Reading a minibinder interface on anthranilate synthase component 2

A phenylalanine on a short target helix, touched by a leucine, an alanine and a lysine of the binder, is the landmark of this site on anthranilate synthase component 2.

Target sequence: MTDDLGHGIGGRMRENGSVTESQRAPAEFGKRLIKCLVVDNYDSFTYNLVQFLGELGAELSVVRNDQATVDALLDTAPDRVVVSPGPCTPDDAGVSLEAMRRFPEAGIPTLGVCLGHQSLAQAFGGKVVRHVPVHGKTSPITHDGRGVYLGLPQDLTVGRYHSLVVAEDELPDCFEVAARGGDVIMGIRHRELPVEGVQFHPESVLTEHGMAMLAAFLAA

Starting binder, 68 residues: YKFIKYGNGVAVDVELDGKEYMVLLFYSDGELRAAFMYDKNDKEIKNLSEEVKDFLQEVFEEWKRENQ

Co-folded model of the target and the binder:
């Protein structure tokens, strides 16, 4: 029985007593369900994000940004919330601004991706400004080694798909800059509330270690 | 081991079969949920064998003993 496990580790293969088909993810310890709500901003990549979170053991509920109130969503008692990428600005993203504030205030770890990251900044008084459009490009980032960046190397490559960024000169004091790509803020984290945002796409095939970043978020 | 913790994630350097690796362990409710393993060049070791997964579970149990 061919098993490609062990080819990159110590150089030997072992039979494990059963055939493990398509078992590639290092993330398959313990299968306890984590209820993860995804607020979908009508994004074409939301399916990838949902798939990766599911592979990490999350039970997904996906709700479009205009299908429910935050009060109603809080009543479902999610363990984690992700606010997805999307084509609009935070002002046009339904409940995304409110979600990025209220779920963390209720103690629920929350992650904003691209538009969600911009919504996080804006929800606390930050400013989102235009940037030269980036579609399918990559950038190295530096980061603080905390949160979603636990244990990851510096200068890791991330995928970018955006025309808006968070303005650094108006970033509220409640945030620390967790990651940068050159002079662009690529990640922010609230100093006290359990919420962070990433401008890049951990769900993109262009992003190194994106699964580990999502695993770190689910473990928060 | 020297564990570095953030939230329910732990980073640790390990040695297995004479080679050094960096491992990320993510847990909740006292259970290991995900693990990632990287060689000295920061390249992910994919398709971990059951033997390696058992080893990583033992590393996680040591983390719990040292930090609970």
């Amino acid at each position: 029985m061919t098993d490609d496990l062990g080819h990159g580790i110590g150089g030997r293969m072992r039979e494990n007593g059963s055939v493990t088909e398509s078992q590639r993810a290092p993330a398959e310890f313990g299968k306890r369900l984590i209820k993860c709500l995804v607020v979908d901003n009508y994004d074409s990549f939301t399916y990838n994000l949902v798939q990766f979170l599911g592979e990490l053991g999350a039970e997904l509920s996906v709700v479009r940004n205009d299908q429910a109130t935050v009060d109603a969503l809080l009543d479902t008692a999610p363990d984690r919330v992700v606010v997805s990428p999307g084509p609009c600005t935070p002002d046009d993203a339904g409940v995304s601004l409110e979600a990025m504030r209220r779920f963390p205030e209720a103690g629920i770890p929350t992650l904003g991706v691209c538009l969600g990251h911009q919504s996080l900044a804006q929800a606390f008084g930050g400013k989102v400004v235009r940037h030269v459009p980036v579609h399918g490009k990559t950038s190295p980032i530096t980061h603080d080694g905390r949160g979603v960046y636990l244990g990851l190397p510096q200068d890791l490559t991330v995928g970018r798909y955006h025309s808006l960024v968070v303005a650094e000169d108006e970033l509220p004091d409640c945030f620390e800059v967790a990651a940068r790509g050159g002079d662009v803020i690529m990640g922010i984290r609230h100093r006290e509330l359990p919420v962070e945002g990433v401008q890049f796409h951990p769900e993109s095939v262009l992003t190194e270690h994106g699964m580990a970043m999502l695993a770190a978020f689910l473990a928060a | 081991y020297k564990f570095i913790k953030y939230g329910n994630g732990v980073a640790v350097d390990v040695e297995l079969d004479g080679k050094e690796y960096m491992v990320l362990l993510f847990y909740s409710d006292g259970e290991l949920r995900a693990a990632f393993m990287y060689d000295k060049n920061d390249k992910e070791i994919k398709n971990l064998s059951e033997e390696v997964k058992d080893f990583l579970q033992e590393v996680f149990e040591e983390w719990k003993r040292e930090n609970q």

All structures and binding effects here come from computation, not experiment. Each mutant is compared with the template, meaning the best design so far, and every mutation is in the binder.

Mutant 1. Problem: Binder A11, on strand 2, rests against target L150. What happens to binding with A11H? Solution: Predicted binding decreases, and A11 stays. No reliable bound structure emerges, but an imidazole may need more room than the methyl it replaces.

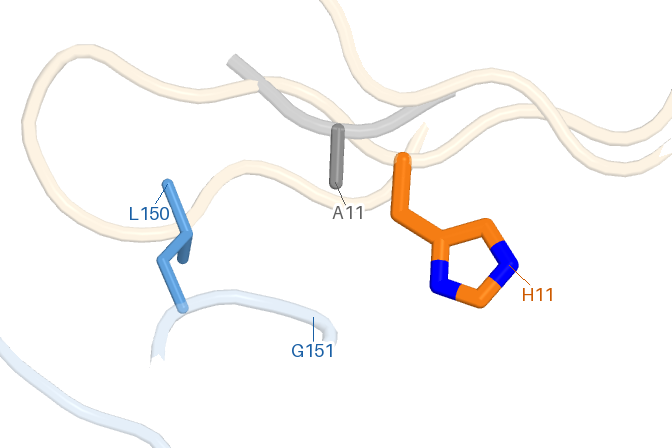
A11H, with the old side chain in gray, the new one in orange, and target L150 and G151 in blue. The close-ups each come from a single predicted structure, whose polar contacts are dashed; some don't hold up in repeat predictions, and the text doesn't count them.

Mutant 2. Problem: Binder F26, on strand 3, covers A215, A216 and A219 of a target helix. Is F26M an improvement over the template? Solution: No, it is predicted to be a large step backward, and the binder cannot be placed with confidence. Flexible methionine probably cannot reproduce the ring's fit over these alanines.

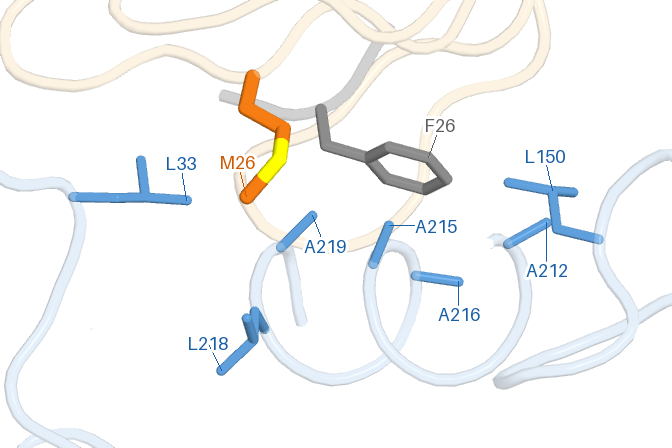
F26M with target A212, A215, A216 and A219.

Mutant 3. Problem: Binder R33, on strand 4, lies against target R32. Is R33E bad news? Solution: Yes, modelled binding suffers badly, leaving no trustworthy pose. Opposite charges might be expected to attract here, and the contacts do not explain the loss.

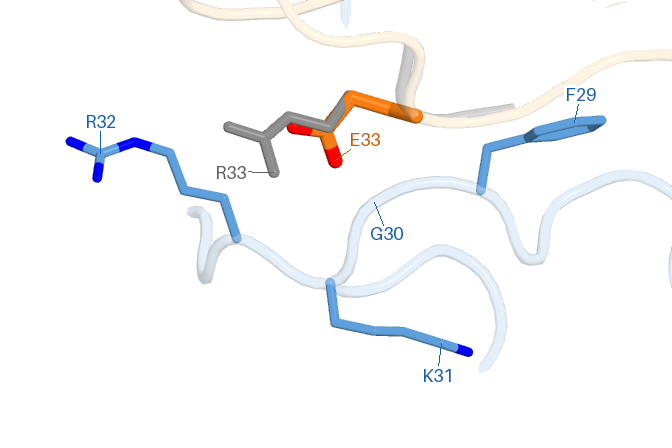
R33E laid onto the template's pose, near target F29, G30, K31 and R32.

Mutant 4. Problem: Binder S49 sits in a loop with no lasting target contact. How does binding shift, if at all, with S49I? Solution: Predicted binding hardly shifts, so S49 stays. The pose changes and the isoleucine grazes target V19, presumably burying too little surface to matter.

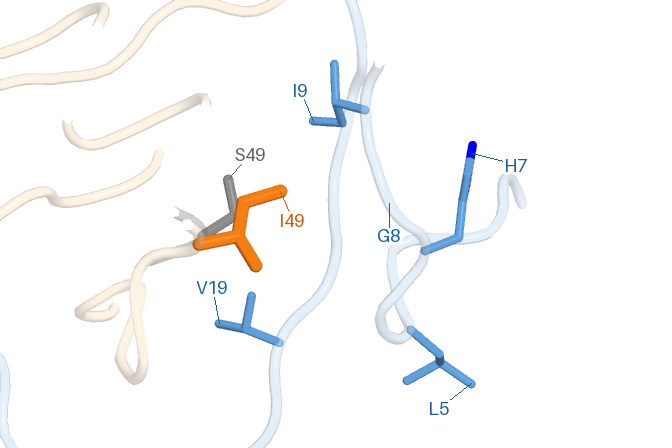
S49I with target L5, H7, I9 and V19.

Mutant 5. Problem: Binder F36, on strand 4, nestles among target P26, M211, A212 and A215. Does F36L bind better or worse than the template? Solution: Far worse, by prediction, with no dependable bound arrangement. Leucine is also hydrophobic, so this patch seems to need the particular size and shape of phenylalanine.

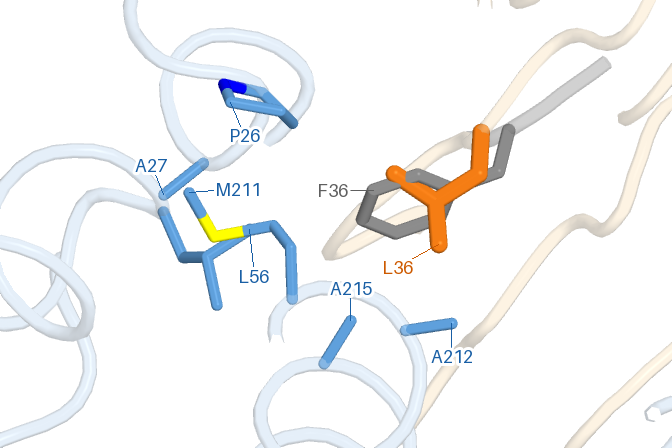
F36L with target P26, M211, A212 and A215.

Mutant 6. Problem: Return to binder F26, over target A215, A216 and A219. What happens with F26W? Solution: Computed binding falls steeply, and the binder's placement becomes uncertain. Being aromatic is apparently not enough, and the larger indole may hold the sheet away from the helix.

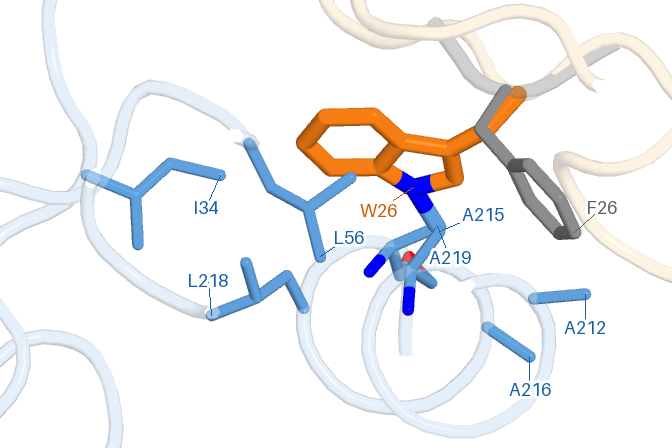
F26W with target I34, A215, A216 and A219.

Mutant 7. Problem: Binder R33 still touches target R32. Is R33A an improvement? Solution: Yes, it is a predicted improvement, and R33A enters the template. A33 keeps that contact and forms a main-chain hydrogen bond with target F29. Binder S28, A34 and K46 gain contacts with target R32, P26 and Q23, respectively. Since glutamate fares poorly here, the benefit plausibly comes from a small, neutral side chain letting the backbones approach.

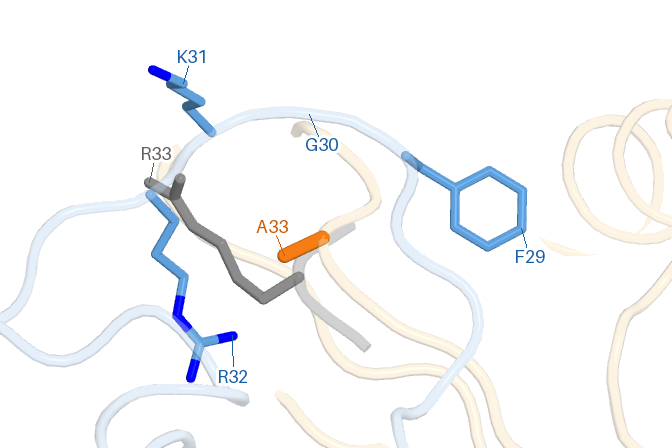
R33A with target F29, G30, K31 and R32.

Mutant 8. Problem: Binder Y6, on strand 1, leans on target loop residues G147 and L150. Is Y6D bad news? Solution: No, predicted binding rises, and Y6D is carried forward. D6 touches target R146 and L150 and hydrogen-bonds to the G147 backbone. As the binder resettles, its A34 and F36 leave target P26, and its N8 still bonds to the backbone of target A219, though no longer through its own main chain. The new G147 bond and a negative charge near R146 may explain the gain.

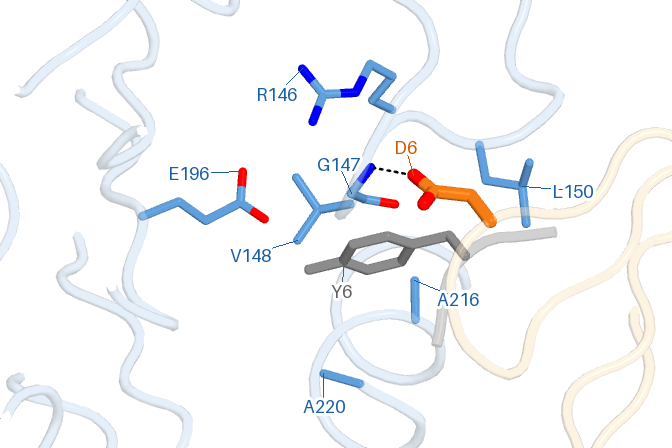
Y6D with target R146, G147 and L150.

Mutant 9. Problem: Binder loop residue N8 touches target A219 and hydrogen-bonds to its backbone. How does binding shift, if at all, with N8Y? Solution: It shifts downward in the model, so N8 stays. In an altered pose, tyrosine lies against target A219 and A220 without that bond. The added packing apparently does not repay the loss.

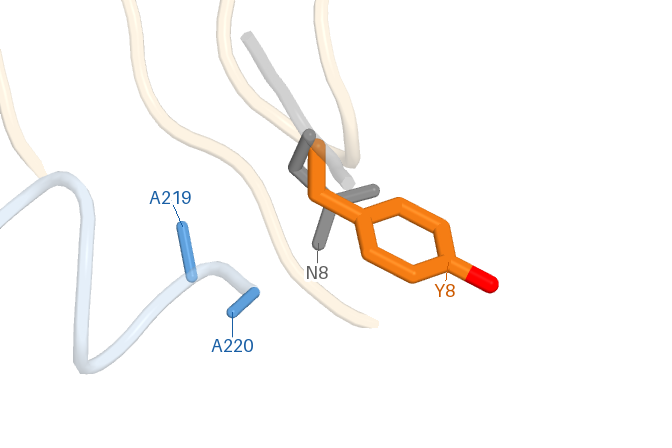
N8Y with target A219 and A220.

Mutant 10. Problem: Binder loop residue D42 rests on target P153. Does D42N bind better or worse? Solution: Neither, as predicted binding is about the same, and D42 stays. Asparagine keeps the proline contact, suggesting that the charge matters little. The binder moves, its D29 gaining a salt bridge with target R32 while its K53 leaves target F29.

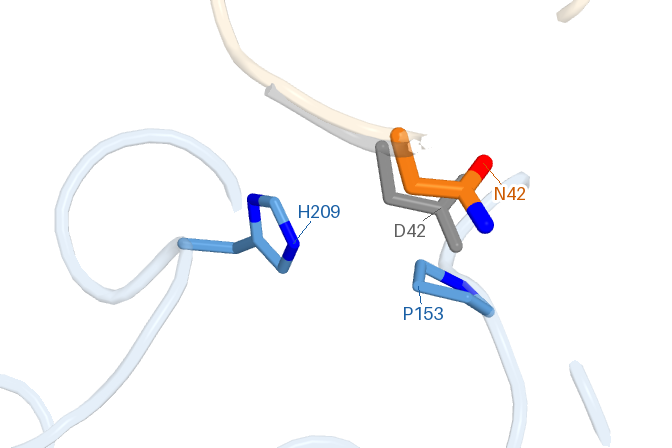
D42N with target P153 and H209.

Mutant 11. Problem: K53, on the binder's helix, touches target F29 and forms a salt bridge with target E28. What happens with K53E? Solution: Predicted binding stays about level, and the template is unchanged. In a new pose, E53 meets target G6 and hydrogen-bonds to the backbone of target H7, while binder A35 loses target F29. The gains and losses may cancel.

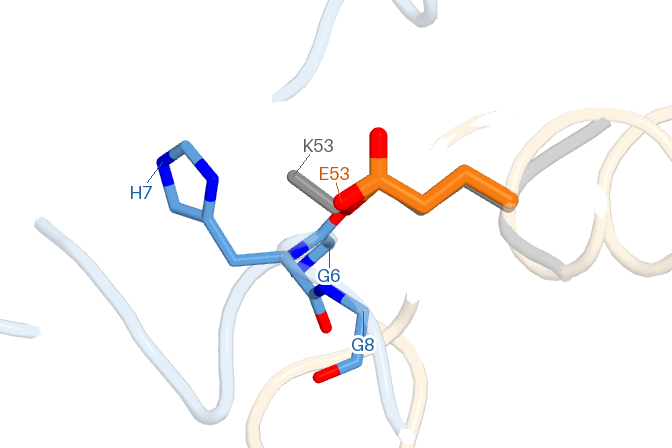
K53E near target G6, H7 and G8, with the old binder laid onto the new pose.

Mutant 12. Problem: Binder S28, on strand 3, only brushes target R32. Is S28I an improvement? Solution: Yes, modelled binding improves, and S28I joins the template. The pose adjusts, I28 packs against target I34 and A219, and binder L24 reaches target L150. The branched side chain probably extends the hydrophobic surface beside binder F26.

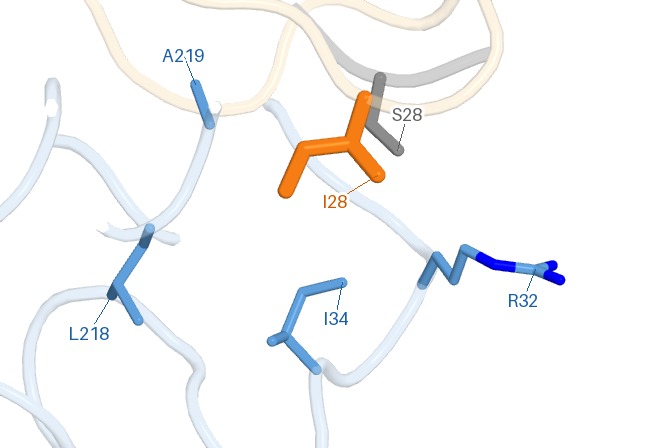
S28I with target R32, I34, L218 and A219.

Mutant 13. Problem: In this template, binder F36 contacts target P26, M211, A212 and A215. Is F36Y bad news? Solution: Yes, predicted binding suffers greatly. The binder repositions, Y36 trades target P26 for A27 while keeping the other partners, and binder I28 picks up target R32. The added hydroxyl may be costly to fit into a snug, nonpolar patch.

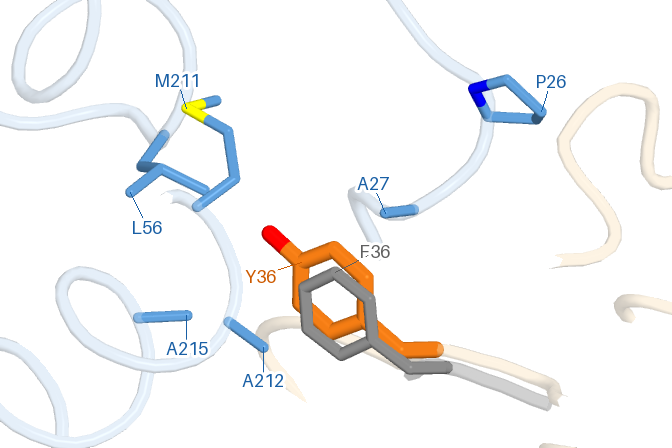
F36Y with target P26, A27, M211, A212 and A215.

Mutant 14. Problem: Binder G9, on strand 2, makes only glancing contact with target L150. How does binding shift, if at all, with G9M? Solution: The prediction shifts sharply downward. Methionine does pack against L150, and binder Y38 gains a hydrogen bond to target H209. However, binder D6 loses its bond to target G147, and binder M22 and L24 lose target G151 and L150, respectively. A side chain here seems to push the sheet out of position.

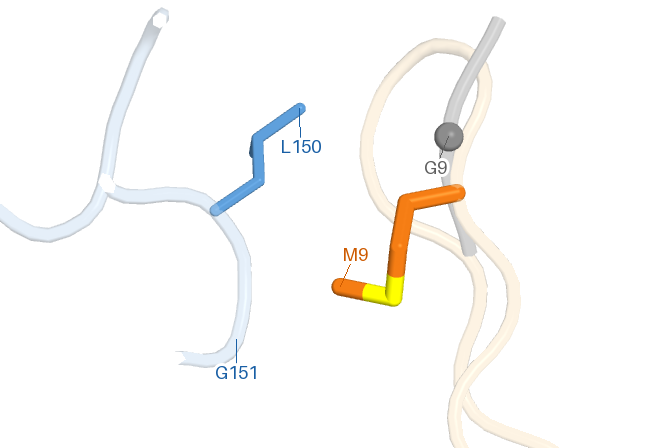
G9M with target L150 and G151.

Mutant 15. Problem: Binder G9 remains just within reach of target L150. Does G9E bind better or worse? Solution: Much worse, as computed, with no convincing pose. With both a nonpolar and a charged replacement faring badly, the likely requirement is glycine's small size or backbone freedom.

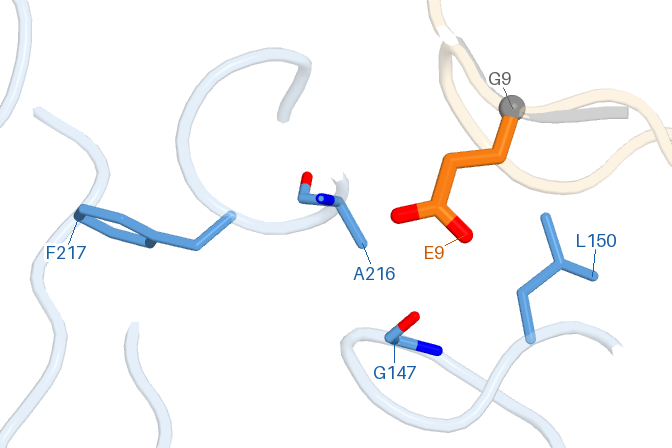
G9E laid onto the template's pose, near target G147, L150, A216 and F217.

Mutant 16. Problem: Binder F26 still covers target A215, A216 and A219. What happens with F26I? Solution: Predicted binding decreases greatly, so F26 stays. Isoleucine touches the same alanines, but the pose moves and binder L24 loses target G151. A branched side chain can apparently reach the same partners without matching the phenyl ring's fit.

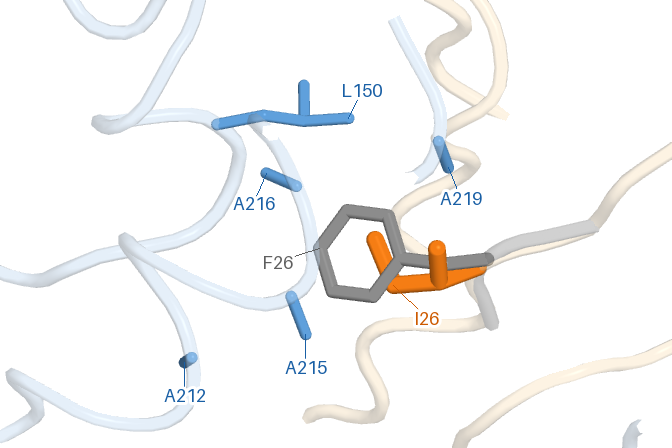
F26I with target L150, A215, A216 and A219.

The best design overall carries Y6D, S28I and R33A. It is predicted to bind far better than the start, with a confidently modelled interface.

Final sequence: YKFIKDGNGVAVDVELDGKEYMVLLFYIDGELAAAFMYDKNDKEIKNLSEEVKDFLQEVFEEWKRENQ

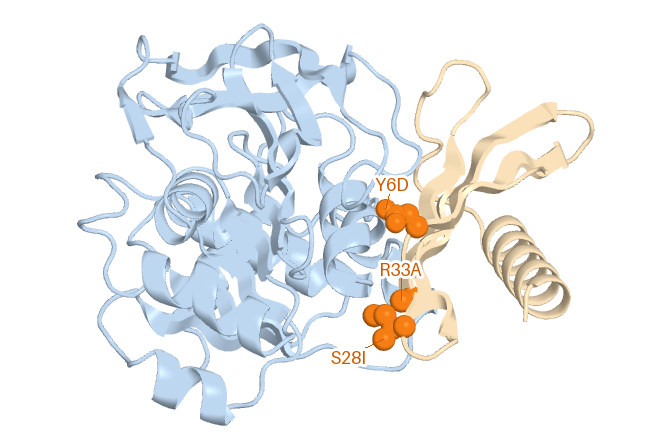
The whole final complex, with the target in pale blue, the binder in pale orange, and the side chains changed by Y6D, S28I and R33A as orange spheres.

What, then, does this target want? The predictions favor a binder sheet that presents phenylalanines at 26 and 36 to the target helix spanning M211 to A219, with isoleucine at 28 reaching target I34. They favor short polar residues, D6 and N8, that hydrogen-bond to the target backbone, and small ones at 9, 11 and 33. Binder L32, A35 and K53 surround target F29, although the mutation tried at 53, like those at 42 and 49, makes little predicted difference. The predictions argue against replacing either phenylalanine even with a close relative, adding bulk at 9 or 11 beside target L150, trading the hydrogen bond at 8 for a ring, or placing a long, charged side chain at 33.